Side-chain substitutions in a minibinder against a B12-binding domain

The target is a B12-binding domain-containing protein, and the sequence used here may cover just one domain of it. The binding site runs along one face of a helix and takes in a nearby strand and the adjoining loops.

Target sequence: MDRSRIKILMVKAGLEGHWAGLIVVSNALRDAGFEVIYGGNMTPAEVAATAAQEDVNVVGISSLTANYMLTVPAVIRGLKERGKGDVLLLLGGTIYEDDFDALKKMGVAGIFTPGTPMEEIVNFVREKTSAMVK

Starting minibinder, 71 residues: SNYFEGLNPAQQRVRAHELLQEHEAEFRELIPRLGPSRWLRDIMYEILKQFLGDFYTDEQMRARIREVFGQ

This is the structural model for those sequences.
Amino acid sequence: MDRSRIKILMVKAGLEGHWAGLIVVSNALRDAGFEVIYGGNMTPAEVAATAAQEDVNVVGISSLTANYMLTVPAVIRGLKERGKGDVLLLLGGTIYEDDFDALKKMGVAGIFTPGTPMEEIVNFVREKTSAMVK
Amino acid sequence: SNYFEGLNPAQQRVRAHELLQEHEAEFRELIPRLGPSRWLRDIMYEILKQFLGDFYTDEQMRARIREVFGQ
Repeated sequence: MDRSRIKILMVKAGLEGHWAGLIVVSNALRDAGFEVIYGGNMTPAEVAATAAQEDVNVVGISSLTANYMLTVPAVIRGLKERGKGDVLLLLGGTIYEDDFDALKKMGVAGIFTPGTPMEEIVNFVREKTSAMVK
Repeated sequence: SNYFEGLNPAQQRVRAHELLQEHEAEFRELIPRLGPSRWLRDIMYEILKQFLGDFYTDEQMRARIREVFGQ
């Protein structure tokens, strides 16, 4: 499978000082053969604009604050407005289990907490994007 | 939230230096785990520029990155 055809935008939702998790996941996805765009901190509007401009297949949002319930719907709305409603949306960080069902119903395809093994995240992306290469 | 919220200019400079040290420490930890690379150096530059670019020149930031990466 030529994973270099799959573009992933990795961003932090907010001005958080702890970058290691986003960088480590981004590096693991690059090592797996995906094209990774490290976006750093972005507003929902910036995420949607960049995802459309780069024609990405996947958006990964890292959130270590409680604002994901505001950020995720805004990103989804922006993506849909730009014709990118089919982007695979991932959410990682300090995500409370009580919010999982609501996030999945909004369109979040995968939710990963700090304890999730790196290979599980990579394998999830590999599995979910396998049909996009064919 | 804003790292500098509620701070006067002198307090902002102190906070900026603290943040610089925190980011340097994070990258010093990441380098043995991921290996040094241009990709990782470029990410460190983007983080420093985004949050500390009002307090340090490009040359100052690059010098700190060279020190962290041992170059």

On the target, the helix presents Trp19, Ala20, Ile23, Val24, Ser26, Asn27 and Arg30. A loop from Leu15 to His18 leads into it, while the strand residue Tyr38 is followed by a loop from Gly39 to Asn41. The binder meets this surface with two helices and an N-terminal loop.

None of these binders has been made or tested, so every structure and outcome is a prediction. Each variant is compared with the parent sequence, meaning the best design up to that point.

1. What does F51N do to the binder's second helix? Phe51 lies against the target's Leu15, Trp19 and Asn41. Result: the variant ranks higher and becomes the parent sequence. Asn51 only grazes Trp19 and Asn41, so the contacts do not explain the gain. A small polar side chain may simply suit this edge of the site better than a phenyl ring.

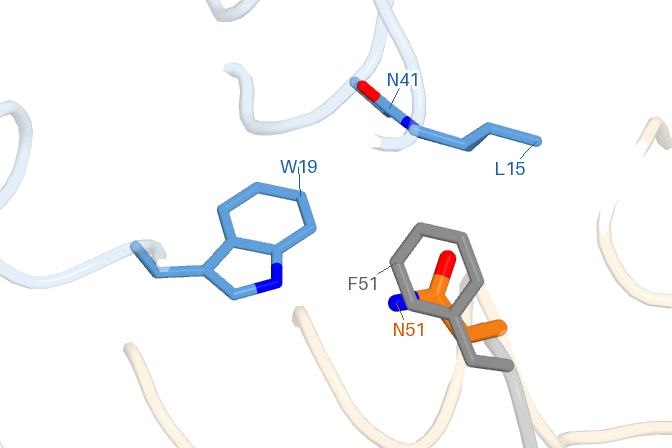
F51N beside target Leu15, Trp19 and Asn41, with the old side chain in gray, the new one in orange and target residues in blue. In every panel, a dashed line is a polar contact in that particular model; a bond that most other predictions lack is treated as absent in the text.

2. How does a smaller aromatic ring fare in W39H? Trp39, in the binder's second helix, spans the target's Ile23, Ser26, Asn27 and Arg30. Result: the calculation strongly disfavors it. The binder can no longer be placed reliably on the target. Histidine is smaller and more polar than tryptophan, and probably cannot cover the same stretch of helix.

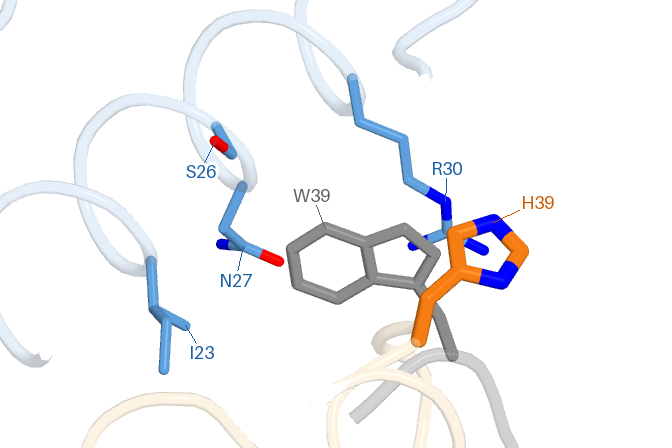
W39H laid onto the parent's pose, with target Ile23, Ser26, Asn27 and Arg30.

3. What happens when L34Y adds a ring to the binder's first helix? Leu34 rests against target Asn27. Result: this variant comes out far behind in the prediction. There is no dependable pose from which to read new contacts, but the long, rigid tyrosine may be too bulky for the space that leucine occupies.

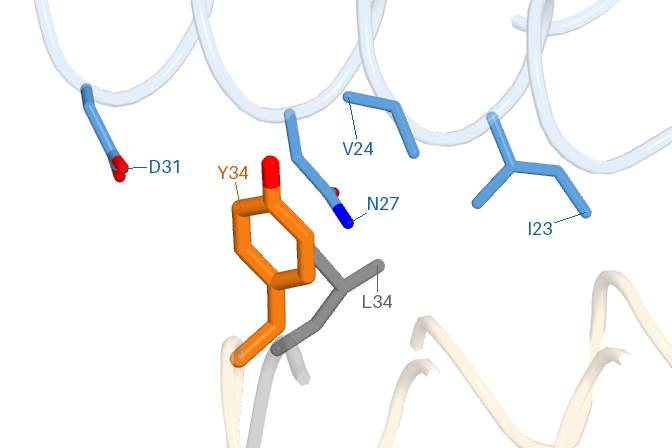
L34Y with target Ile23, Val24, Asn27 and Asp31.

4. What is the effect of removing a ring with Y3A? In the parent sequence, the binder's loop residue Tyr3 touches target Leu15 and hydrogen-bonds to its backbone. Result: the ranking hardly moves, and Tyr3 stays. Ala3 makes no lasting contact with the target, which suggests that the tyrosine's interactions add little overall.

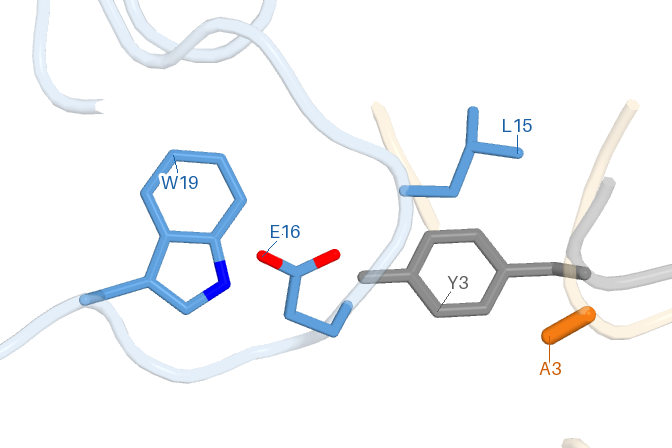
Y3A with target Leu15, Glu16 and Trp19.

5. How does the same loop respond to N2P? The binder's Asn2 just brushes target Leu15. Result: the variant ranks about level with the parent sequence and is not carried forward. Pro2 sits more fully against Leu15, but a small nonpolar contact so near the end of the chain seems to count for little.

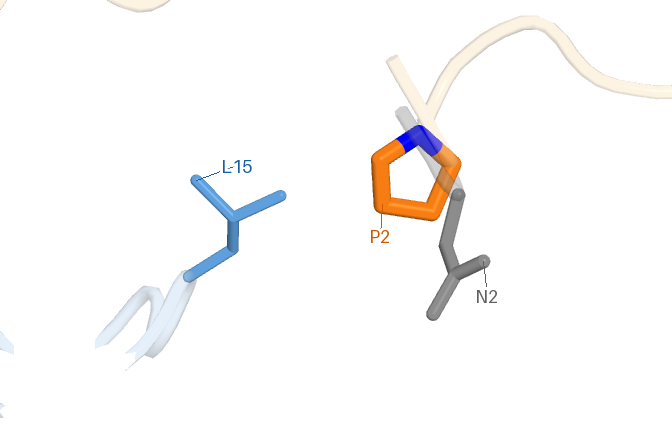
N2P beside target Leu15, with the parent binder laid onto the variant's pose.

6. What does a negative charge do in W39E? The binder's Trp39 contacts the positively charged Arg30 of the target, along with Ile23, Ser26 and Asn27. Result: it ranks far lower. The prediction yields no trustworthy arrangement of the complex. Glutamate could in principle pair with arginine, but that prospect apparently cannot offset the loss of the broad indole surface.

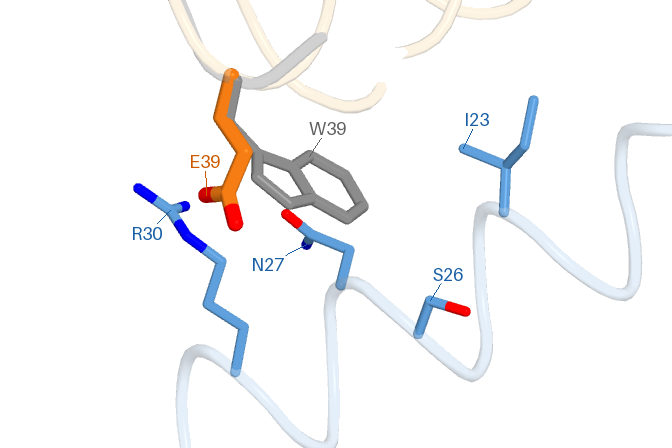
W39E laid onto the parent's pose, with target Ile23, Ser26, Asn27 and Arg30.

7. How does E26Y, an aromatic ring in place of an acid, compare? Glu26, in the binder's first helix, lies against target His18 and Trp19 and hydrogen-bonds to the Trp19 backbone. Result: the variant ranks much worse. Its position on the target becomes uncertain. Backbone NH groups at the start of a helix are natural partners for a carboxylate, and tyrosine probably has neither the charge nor the shape to take over.

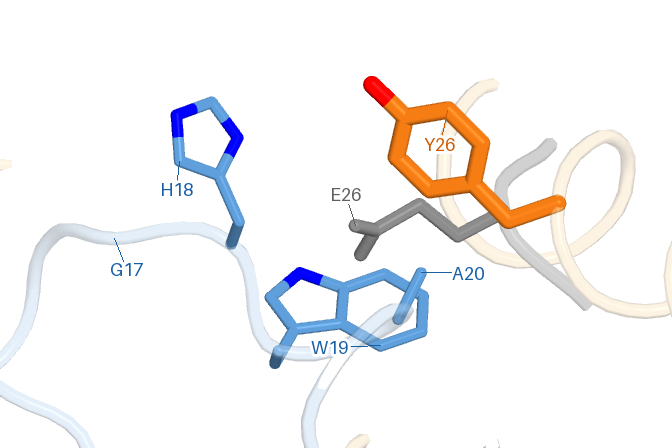
E26Y with target Gly17, His18, Trp19 and Ala20.

8. Does the charge reversal R38E matter? Arg38, in the binder's second helix, has no consistent contact with the target. Result: the calculation shows no real preference, and Arg38 is retained. Glu38 also stays clear of the target, the likely reason that either charge is tolerated right next to Trp39.

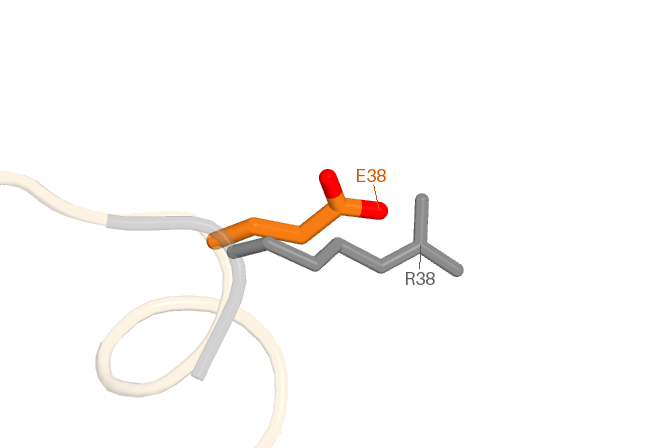
R38E, with no target residue close enough to be drawn.

9. What follows from shortening a side chain with L40V? Leu40, also in the binder's second helix, makes only glancing contact with target Ile23. Result: the variant comes out behind in the prediction. It has no reliable pose, which so light a contact does not readily explain. Leucine may support the binder's own fold, where the shorter, less helix-friendly valine would serve less well.

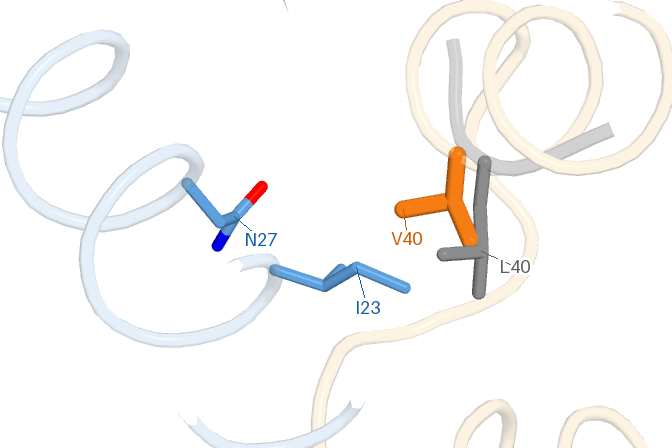
L40V with target Ile23 and Asn27.

10. What does a larger ring do in Y3W? The binder's Tyr3 meets target Leu15 through packing and a hydrogen bond to its backbone. Result: the ranking is essentially unchanged, so tyrosine remains. Trp3 reaches across the target's Leu15, Glu16 and Trp19 but lacks the hydrogen bond. With alanine, tyrosine and tryptophan all ranking alike, this position appears to contribute little, however much it touches.

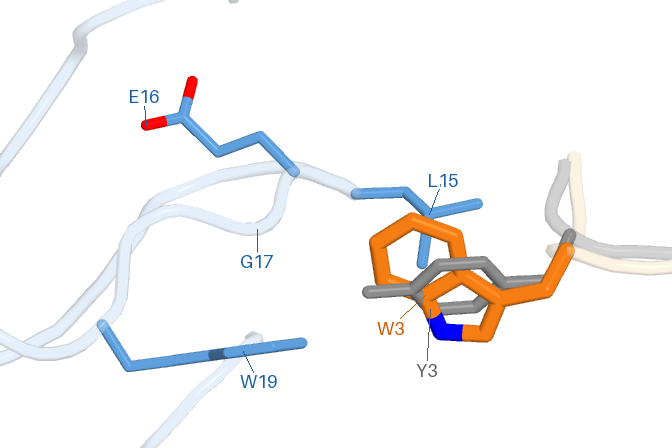
Y3W with target Leu15, Glu16, Gly17 and Trp19.

11. How does an aliphatic side chain perform in W39L? In the parent sequence, Trp39 covers target Ile23, Ser26, Asn27 and Arg30. Result: leucine is heavily disfavored by the calculation. No well-defined complex emerges. Taken with histidine and glutamate, this suggests that the position needs the size and flat shape of tryptophan, and that hydrophobicity alone is not enough.

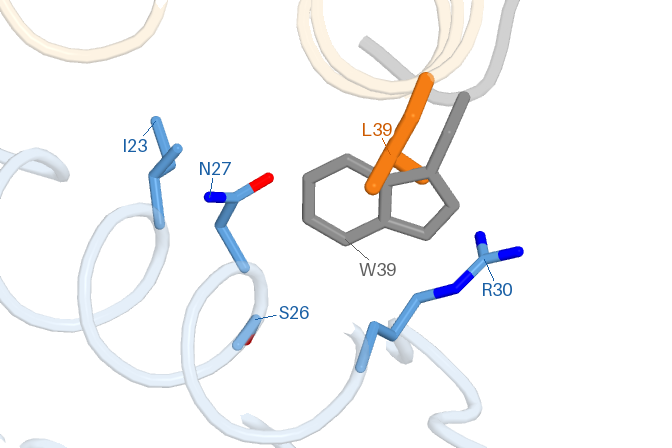
W39L with target Ile23, Ser26, Asn27 and Arg30.

12. What happens when H23V puts a small nonpolar residue in the binder's first helix? His23 leans on target Trp19. Result: the variant comes out far ahead in the prediction and is the new parent sequence. Val23 keeps the contact with Trp19, the binder's Leu19 now joins it there, and binder Tyr3 gains a hydrogen bond to the backbone of target Glu16. Replacing the polar imidazole plausibly gives the target's indole a snugger, more hydrophobic seat.

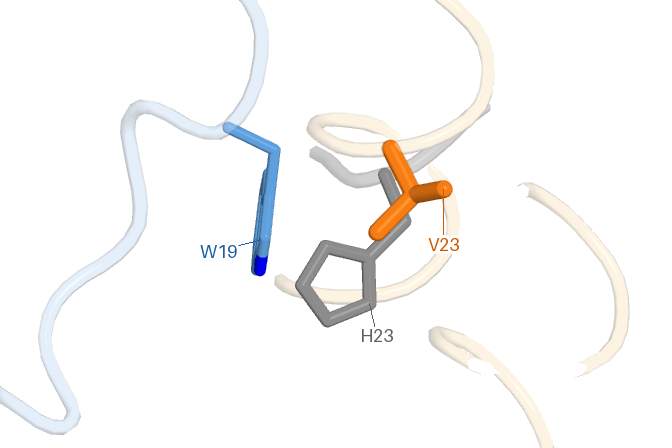
H23V beside target Trp19.

13. How does a longer, more flexible side chain fare in I47M? Ile47, in the binder's second helix, touches target Trp19 and Tyr38. Result: this one ranks lower, and the parent sequence stands. Met47 still meets Trp19 but loses Tyr38. A compact, branched side chain may fit between these aromatic residues better than an unbranched one.

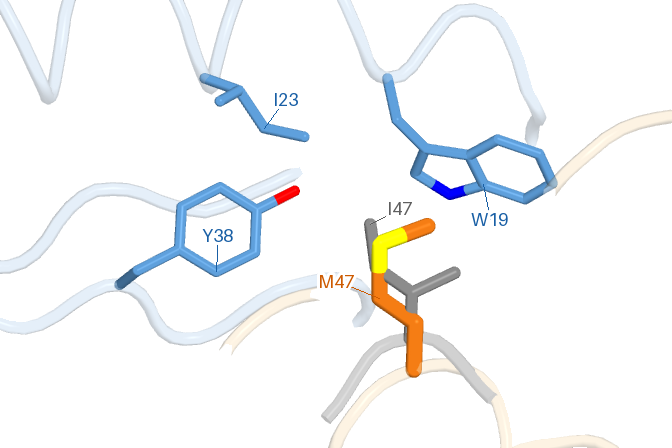
I47M with target Trp19, Ile23 and Tyr38.

14. And what about a shorter side chain, with I47V? The substitution trims a methyl group from the binder's Ile47, which bridges target Trp19 and Tyr38. Result: the calculation favors valine, and it enters the parent sequence. Val47 keeps both aromatic neighbors. Farther along the binder helix, Gln50 gains a hydrogen bond to the backbone of target Gly39, and Asn51 gains one to target Asn41. The smaller branched residue may let this end of the helix settle closer to the target's loop.

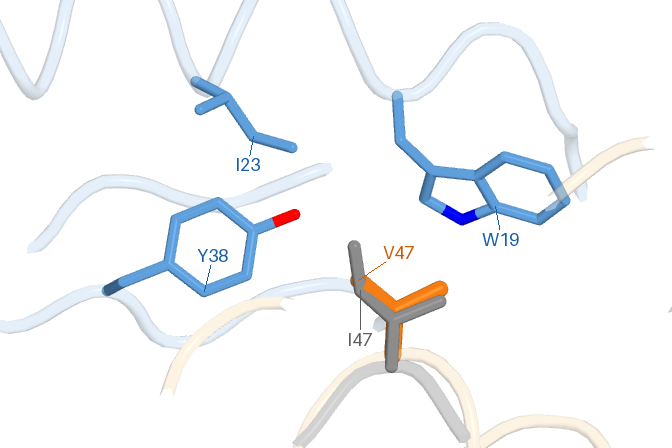
I47V with target Trp19, Ile23 and Tyr38.

15. What does reversing a charge with E26R do? The binder's Glu26 now hydrogen-bonds to the backbone of target His18, Trp19 and Ala20, while resting against His18 and Trp19. Result: the variant ranks far worse. Arg26 touches Trp19 and Ala20, but the backbone hydrogen bonds are gone. Elsewhere, binder Leu30 loses target Ala20, binder Trp39 loses target Ile23, and binder Asn51 gives up its hydrogen bond to target Asn41. As with tyrosine, the likely cause is the loss of a carboxylate that caps the target helix and helps hold the interface in register.

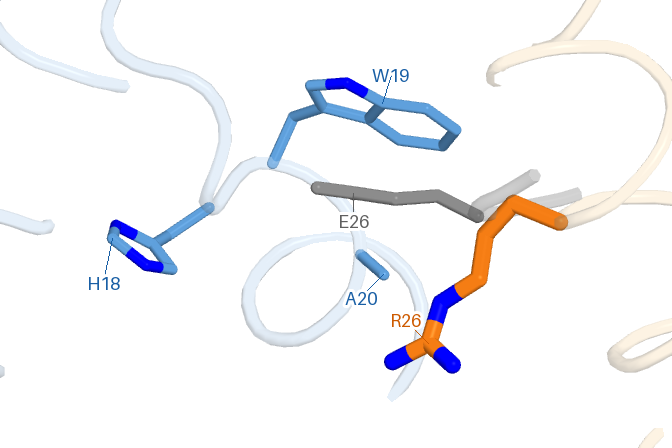
E26R with target His18, Trp19 and Ala20.

16. How does a small polar residue compare in L40S? The binder's Leu40 only skims target Ile23. Result: serine falls far behind in the prediction. The binder's placement is again unresolved. The drop is larger than with valine, although the parent sequence differs, and this fits the idea that the binder needs hydrophobic bulk here to hold its shape.

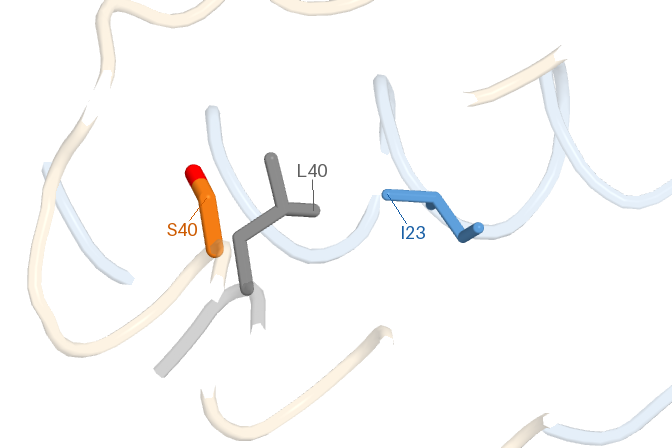
L40S beside target Ile23.

The best design of the series carries H23V/I47V/F51N. It ranks far higher than the starting sequence, and its interface is predicted with confidence.

Final sequence: SNYFEGLNPAQQRVRAHELLQEVEAEFRELIPRLGPSRWLRDIMYEVLKQNLGDFYTDEQMRARIREVFGQ

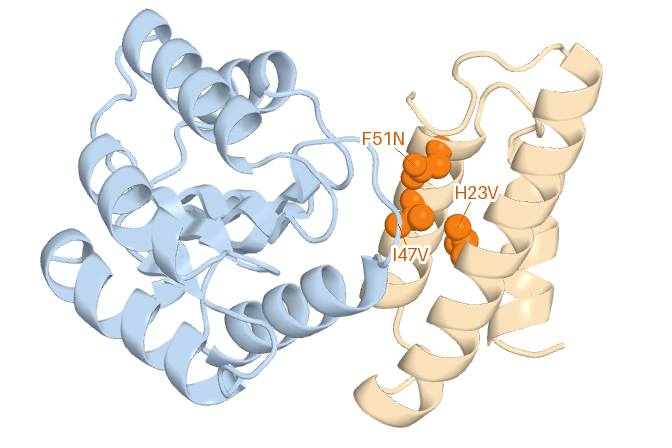
The final complex, with the target in pale blue, the binder in pale orange and the H23V/I47V/F51N side chains as orange spheres.

What does this target want from a binder? The predictions favor a glutamate at binder position 26, accepting hydrogen bonds from the backbone at the start of the target helix, and a tryptophan at position 39, lying across target Ile23, Ser26, Asn27 and Arg30. Every replacement tried at either position ranks far lower. The binder's Phe27, Leu30 and Ile43 also gather around target Ile23, though no variant tests them.

Around target Trp19, the calculation prefers compact, branched, nonpolar side chains: valine over histidine at binder position 23, and valine over isoleucine or methionine at 47. At position 51 it prefers asparagine to phenylalanine, and in the final model the binder's Gln50 and Asn51 hydrogen-bond to the target's Gly39 to Asn41 loop.

The predictions argue against a bulky tyrosine at binder position 34 and against shrinking Leu40, despite its slight contact with the target. Binder positions 2, 3 and 38 tolerate the substitutions tried, and adding contacts through the N-terminal loop brings no predicted benefit on its own.